Researcher: The target is a cadherin domain of human cadherin EGF LAG seven-pass G-type receptor 3, and the binder is a nanobody.

Target sequence: QSAHYSVSVNEDRPMGSTIVVISASDDDVGENARITYLLEDNLPQFRIDADSGAITLQAPLDYEDQVTYTLAITARDNGIPQKADTTYVEVMVNDVNDNAPQF

Starting nanobody: EVQLVESGGGLVQPGGSLTLSCAASGFTVSDYVMAWYRQAPGKKRELVAGILEHDIILYMDSVKGRFTISRDNAKNSVYLQMNSLRAEDTAVYYCARFARPYSLSLRDVDSWGQGTLVTVSS

Predicted starting complex, target first:
Amino acid sequence: QSAHYSVSVNEDRPMGSTIVVISASDDDVGENARITYLLEDNLPQFRIDADSGAITLQAPLDYEDQVTYTLAITARDNGIPQKADTTYVEVMVNDVNDNAPQF
Amino acid sequence: EVQLVESGGGLVQPGGSLTLSCAASGFTVSDYVMAWYRQAPGKKRELVAGILEHDIILYMDSVKGRFTISRDNAKNSVYLQMNSLRAEDTAVYYCARFARPYSLSLRDVDSWGQGTLVTVSS
């Protein structure tokens, strides 16, 4: 069962920081099985921890360069046959300079 | 003792608006990942919106642009502003606190509110 989420992060988010941990759906993969997470696409800005599903930032974000990234996260169990579920997370980059006060 | 008390649910016409409130006690809301879930009849409980550390905010795509999650630290409360309501938004809405930082995994919810019913009827 595919789910779609959007998350907003500021462009000044430090490299190496965790953005979010999202697990597999509750009724399909990994009821009593070990679950492995992967990102389907190679995006240099993001990494997922295969064991926990934690998504971390690997390169600086730049609002002027790219304002959104679509992450396709697949959770797979160790069953036979193997079951998998894919979740989509759109990461939206916020511009941090728009909070300056106006005079 | 940790408590989450939801309010603000009710009957509303399509296109209408509601504000849900989650008053927290026994902890400081800004120290935790907080979220709203909903459960429609015959469906599984689903994550609607979450507010994480450093004001990272996540929405399910079907509510993005219509719903806004926010936090008021002075009132120790979390809110869900729901605009442009549709029949498919009919559900019991639950406030949730998560046990682990950065996690919006259902298994990491350590406290639920009692829920507040939202009915959108034409």

Where is the site?

Modeller: Mainly on the target's strands, around His4 to Ser8 and Ile19 to Val21, numbering each chain sequentially rather than by an antibody scheme. Every structure and binding outcome here comes from computation, not experiment. Each step modifies the best design so far, the parent.

Researcher: With arginine in place of Ser105, is binding tightened or loosened?

Modeller: Tightened, by the look of the prediction, so this becomes the parent. In CDR3, serine hydrogen-bonds to target Ser23, whereas arginine lies against Val21, Ile22 and Ser23. That broader packing probably helps. Binder Tyr102 also gains a hydrogen bond to target Arg13.

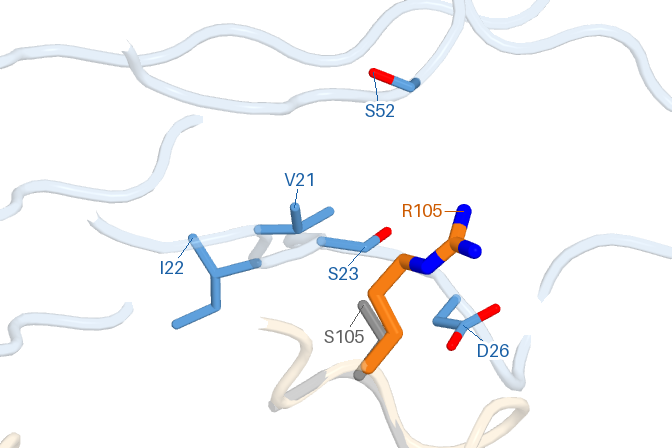
Arginine (orange) in place of Ser105 (gray), with target Val21, Ile22 and Ser23 in blue. Each close-up shows one of several predicted models, with close polar atoms joined by dashes; the discussion ignores those that don't recur across predictions.

Researcher: How does binding shift, if at all, with methionine in place of Phe98?

Modeller: It shifts upward in the prediction, and methionine is carried forward. Neither residue at this CDR3 position keeps contact with the target, so the contacts don't explain the gain.

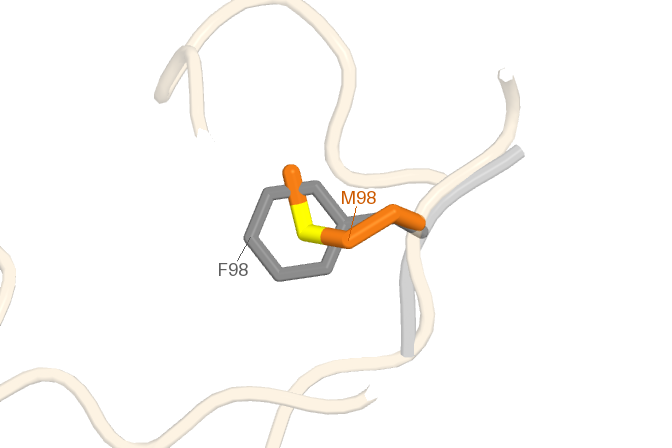
Methionine in place of Phe98, with no target residue near enough to draw.

Researcher: How is recognition affected by glutamate in place of Arg100 and serine in place of Arg105?

Modeller: Predicted recognition suffers, so the parent stays. Position 100, in CDR3, has no lasting target contact either way. Ser105 trades arginine's packing for hydrogen bonds to target Ser23, and contacts with target Arg13 and Asp28 disappear elsewhere. Either substitution could contribute.

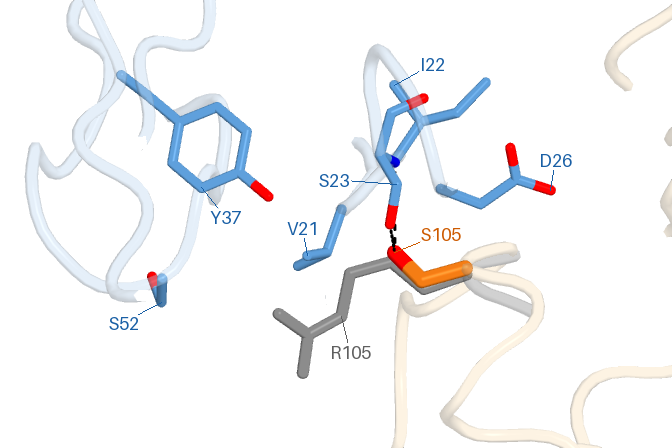
Serine in place of Arg105, beside target Val21, Ile22 and Ser23.

Researcher: In what direction, if any, would tryptophan in place of Pro101 move binding?

Modeller: Sharply downward, as modelled. Neither residue steadily touches the target, though contacts around target Arg13 rearrange. Proline's rigid ring may hold CDR3 in a useful shape.

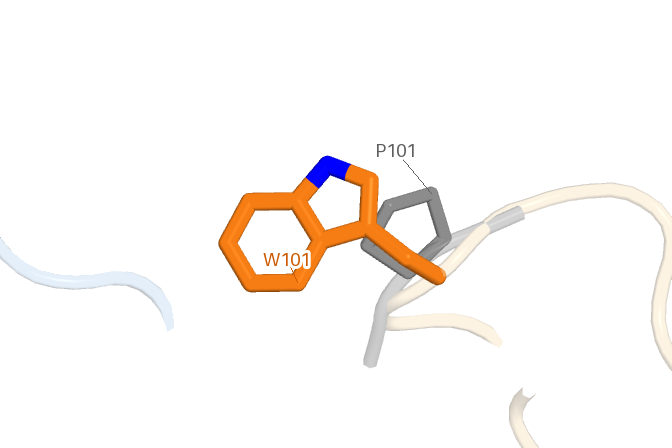
Tryptophan in place of Pro101, with no target residue near enough to draw.

Researcher: Is binding impaired by phenylalanine in place of both Tyr59 and Ser103?

Modeller: Yes, severely, in the prediction. In CDR2, Phe59 keeps the backbone hydrogen bond to target Ser6 and adds packing against Ser6 and Met92. In CDR3, Phe103 rests on target Val21, which serine only grazes. However, binder Lys44 loses its salt bridge to target Asp28, and binder Lys64 its packing on Ser6. Neither substitution can be blamed alone.

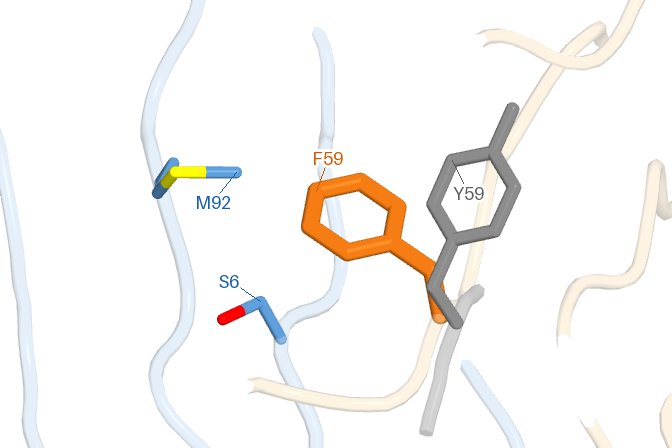
Phenylalanine in place of Tyr59, beside target Ser6 and Met92.

Researcher: Does serine in place of Arg100 tighten or loosen binding?

Modeller: It loosens it, by the look of the model. Neither residue holds a target contact, but binder His54 and Tyr102 both let go of target Arg13, while binder Leu58 gains packing on target Ile22. Arginine may support the interface indirectly.

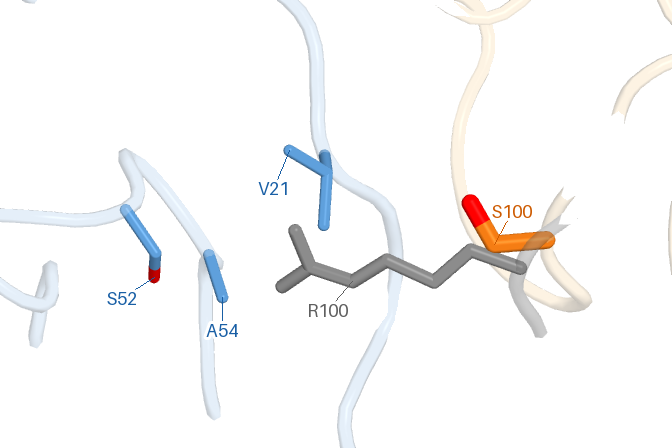
Serine in place of Arg100, with target Val21, Ser52 and Ala54.

Researcher: Could you tell me how binding shifts with histidine in place of Tyr59?

Modeller: It is predicted to shift downward. The backbone bond to target Ser6 survives, and binder Leu58 again reaches target Ile22, so the contacts leave this loss unexplained.

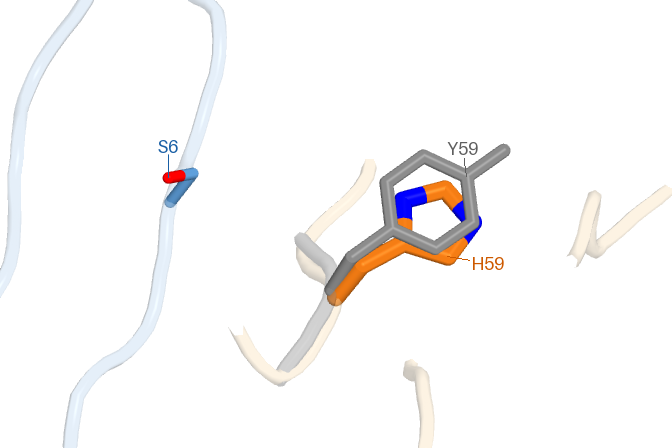
Histidine in place of Tyr59, beside target Ser6.

Researcher: What does isoleucine in place of Leu58 do to recognition?

Modeller: Modelled recognition suffers. Both isomers pack against target Tyr5 and Val7. Binder Leu47 gains a backbone hydrogen bond to Tyr5, while binder Tyr102 loses its bond to target Arg13. Branching nearer the backbone may fit this hydrophobic patch less comfortably.

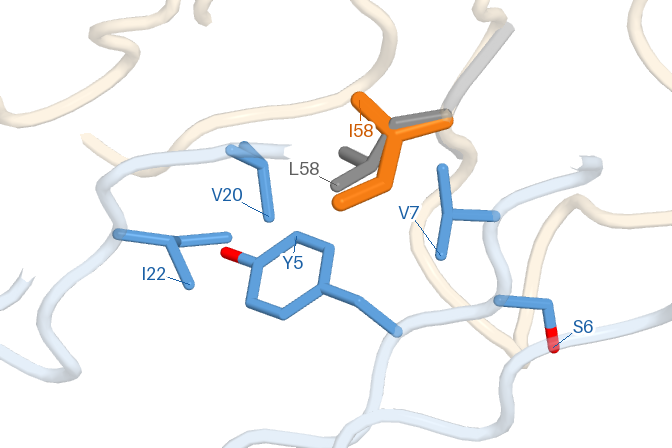
Isoleucine in place of Leu58, beside target Tyr5, Val7 and Ile22.

Researcher: Which way, if any, would binding move with asparagine in place of Ile57 and tyrosine in place of Ser103?

Modeller: Downward, by prediction. In CDR2, Asn57 loses the backbone hydrogen bond to target Ser8 and only brushes that strand, while Tyr103 packs against target Val21 more than serine does. Weaker strand pairing or bulk at 103 could be responsible.

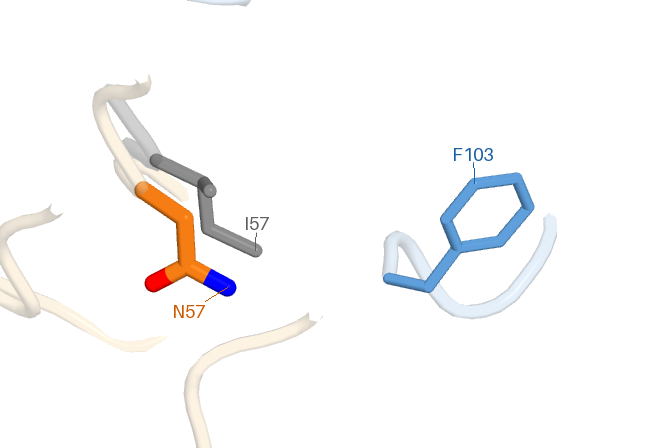
Asparagine in place of Ile57, with the target's Phe103.

Researcher: Is binding impaired by proline in place of His54 and leucine in place of Ile56?

Modeller: Not at all; predicted binding is enhanced, and this CDR2 pair joins the parent. Proline gives up histidine's hydrogen bond and packing with target Arg13, and binder Glu53 now forms a salt bridge to it. Leu56 keeps isoleucine's contact with target Ile19, and binder Leu58 adds target Ile22. These gains seem to outweigh the losses, which include binder Lys44's salt bridge and Tyr102's bond to Arg13. The credit belongs to the pair.

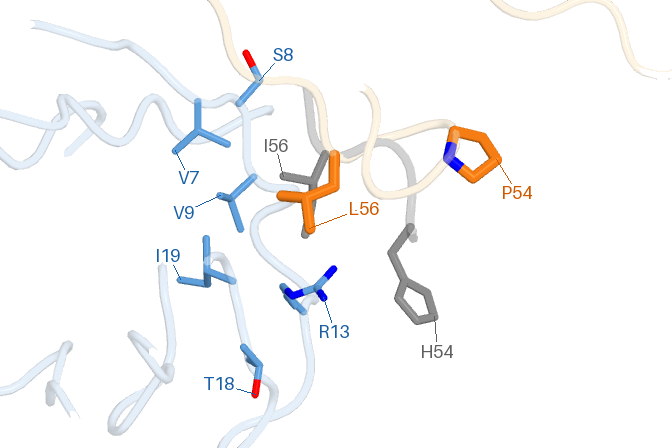
Proline in place of His54 and leucine in place of Ile56, with target Arg13 and Ile19.

Researcher: With threonine in place of Ile57, is binding tightened or loosened?

Modeller: Seemingly neither, as computed, so the parent keeps isoleucine. Both make the backbone bond to target Ser8. Both are also beta-branched, a shape that favors strands and may matter more here than hydrophobicity.

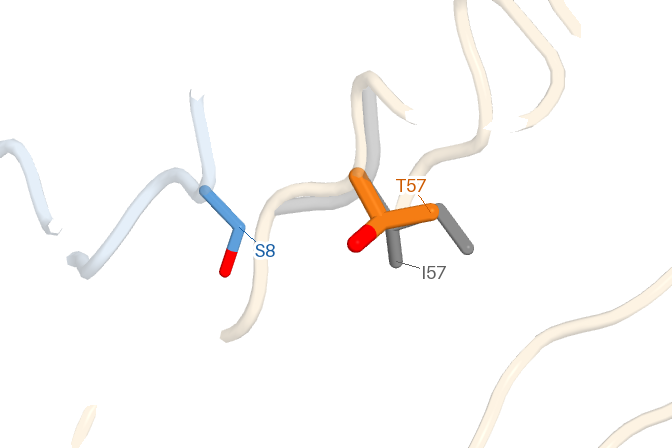
Threonine in place of Ile57, beside target Ser8.

Researcher: How does binding shift with serine in place of Glu53 and glycine in place of Tyr59?

Modeller: It shifts downward in the model. Serine loses the salt bridge to target Arg13. Glycine keeps the backbone bond to target Ser6, but binder Ile57 loses its bond to target Ser8. Lost charge pairing and a floppier strand are both plausible causes, and new packing on the target's Phe103 doesn't compensate.

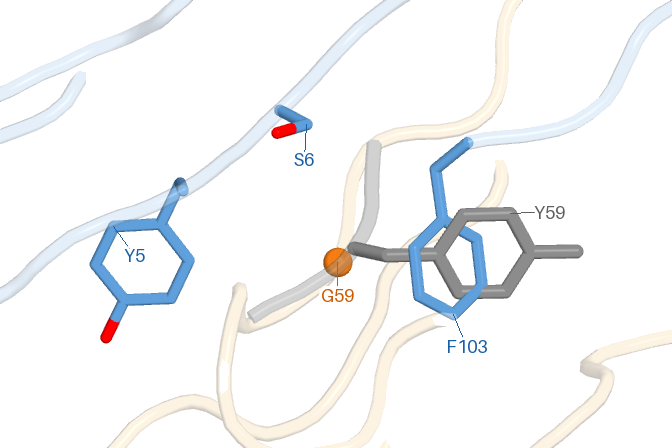
Glycine in place of Tyr59, with target Tyr5, Ser6 and Phe103.

Researcher: Could you help me understand the effect of leucine in place of Arg105 on recognition?

Modeller: Predicted recognition looks essentially the same, and arginine stays. Leucine still covers target Val21, Ile22 and Ser23, while binder Arg107 takes over the hydrogen bond to target Tyr37. A charge at 105 appears dispensable.

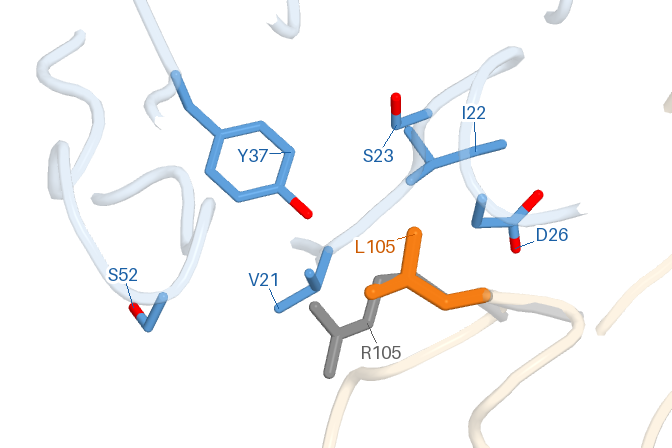
Leucine in place of Arg105, with target Val21, Ile22, Ser23 and Tyr37.

Researcher: In what direction would phenylalanine in place of Leu52 move binding?

Modeller: Steeply downward, the prediction says. This CDR2 leucine sits against target Val20, whereas phenylalanine finds no stable contact. Binder Leu56 and Leu104 also lose their packing on target Ile19 and Val20, respectively. The ring probably disrupts a closely fitted hydrophobic cluster.

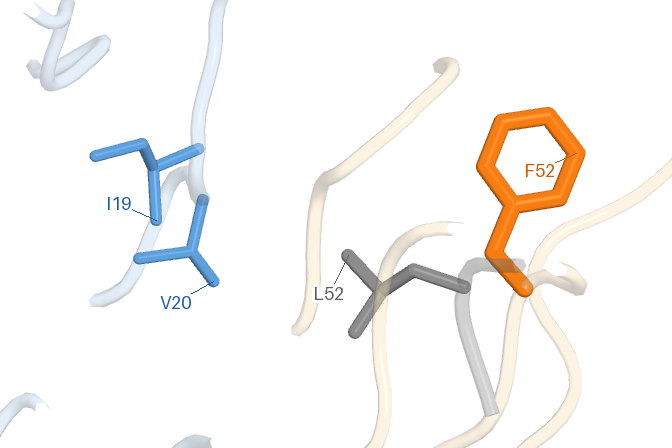
Phenylalanine in place of Leu52, with target Ile19 and Val20.

Researcher: Is binding impaired by isoleucine in place of Tyr102?

Modeller: Yes, expected binding is greatly impaired. Isoleucine retains the packing on target Thr18 and the backbone bond to Val21, and even adds packing on Val21. The contacts don't account for the drop, though tyrosine's aromatic shape may matter.

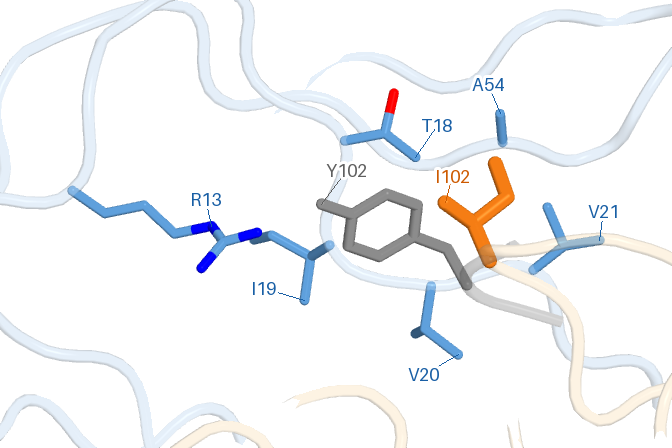
Isoleucine in place of Tyr102, with target Arg13, Thr18 and Val21.

Researcher: Does valine in place of Arg105 tighten or loosen binding?

Modeller: Seemingly neither, in the model, so the parent stands. Valine keeps the packing from target Val21 to Ser23 without bonding to Tyr37, suggesting that this hydrogen bond adds little.

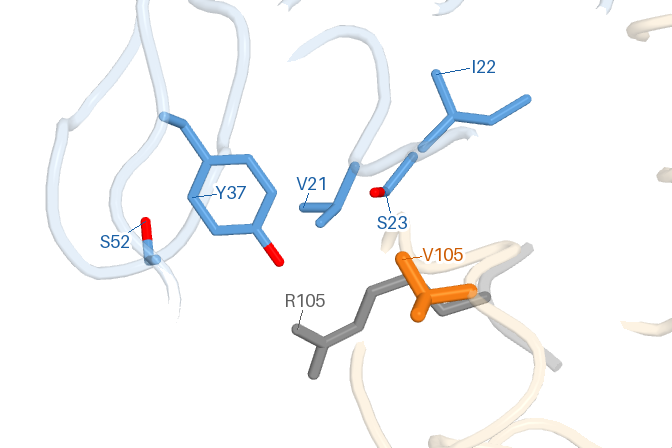
Valine in place of Arg105, with target Val21, Ile22, Ser23 and Tyr37.

Researcher: How does binding shift, if at all, with glutamine in place of Arg105?

Modeller: It doesn't shift appreciably in the prediction, and arginine remains. Glutamine reproduces both the packing and the hydrogen bond to target Tyr37 with a neutral side chain.

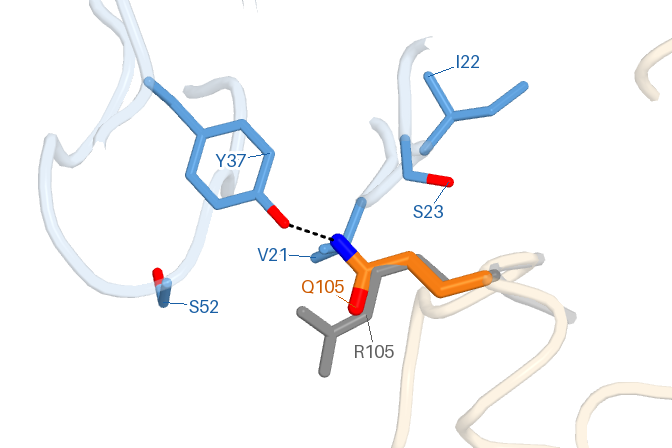
Glutamine in place of Arg105, with target Val21, Ile22, Ser23 and Tyr37.

Researcher: How does tryptophan in place of Arg105 affect recognition?

Modeller: Computed recognition suffers badly. Tryptophan touches target Ser23 but loses Val21, Ile22 and Tyr37, and a new contact between binder Asp55 and target Asn10 doesn't make up for it. The rigid double ring is probably too bulky to lie along this surface.

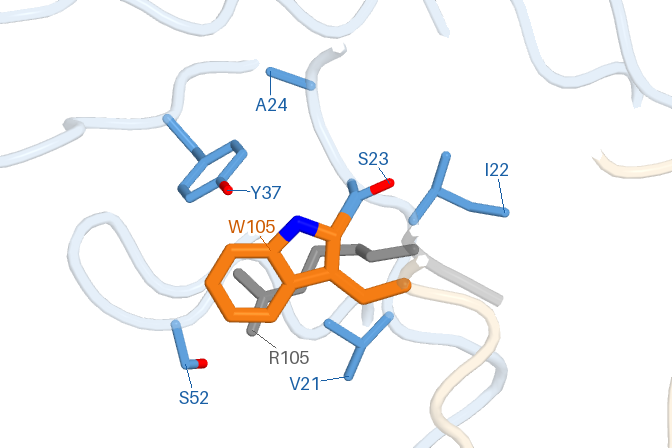
Tryptophan in place of Arg105, with target Val21, Ile22, Ser23 and Tyr37.

Researcher: In what direction, if any, would lysine in place of Arg105 move binding?

Modeller: No direction; predicted binding stays about level, and the parent is retained. Lysine, similarly long and flexible, preserves the packing and the bond to target Tyr37. An added hydrogen bond to the backbone of target Ser52 brings no evident benefit.

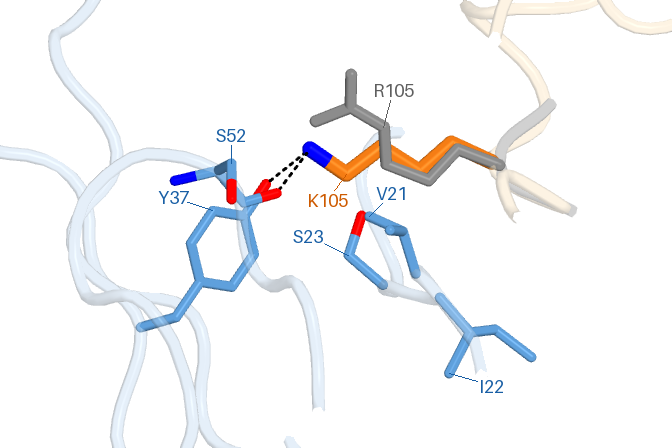
Lysine in place of Arg105, with target Val21, Ile22, Ser23, Tyr37 and Ser52.

Researcher: Which design ranks best overall?

Modeller: The one with proline in place of His54, leucine in place of Ile56, methionine in place of Phe98 and arginine in place of Ser105. It is predicted to bind far better than the start, with a confidently modelled interface.

Its sequence: EVQLVESGGGLVQPGGSLTLSCAASGFTVSDYVMAWYRQAPGKKRELVAGILEPDLILYMDSVKGRFTISRDNAKNSVYLQMNSLRAEDTAVYYCARMARPYSLRLRDVDSWGQGTLVTVSS

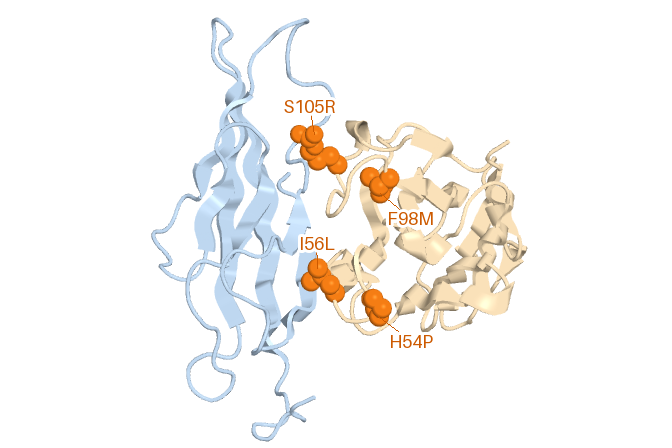
The final complex, with the target pale blue, the binder pale orange and side chains that differ from the start as orange spheres.

Researcher: What does this target want from a binder?

Modeller: The predictions favor backbone pairing along two target segments. Binder positions 57, 59 and 61 pair with target Ser8, Ser6 and His4, while 102 and 104 pair with Val21. Around these, binder leucines at 52, 56, 58 and 104 cover target Tyr5, Val7, Ile19, Val20 and Ile22. Binder Glu53 and Lys64 supply opposite charges for target Arg13 and Glu90.

On the binder, they also favor tyrosine at 59 and 102, isoleucine or threonine at 57, and Pro54 together with Leu56. Position 105 needs to lie along target Val21 to Ser23, which arginine, lysine, glutamine, leucine and valine all manage. Met98, Arg100 and Pro101 are preferred despite lacking steady target contacts.

They disfavor phenylalanine at 52, isoleucine at 58, and serine or tryptophan at 105. Aromatics at 103 are suspect too, though they appear only alongside other substitutions.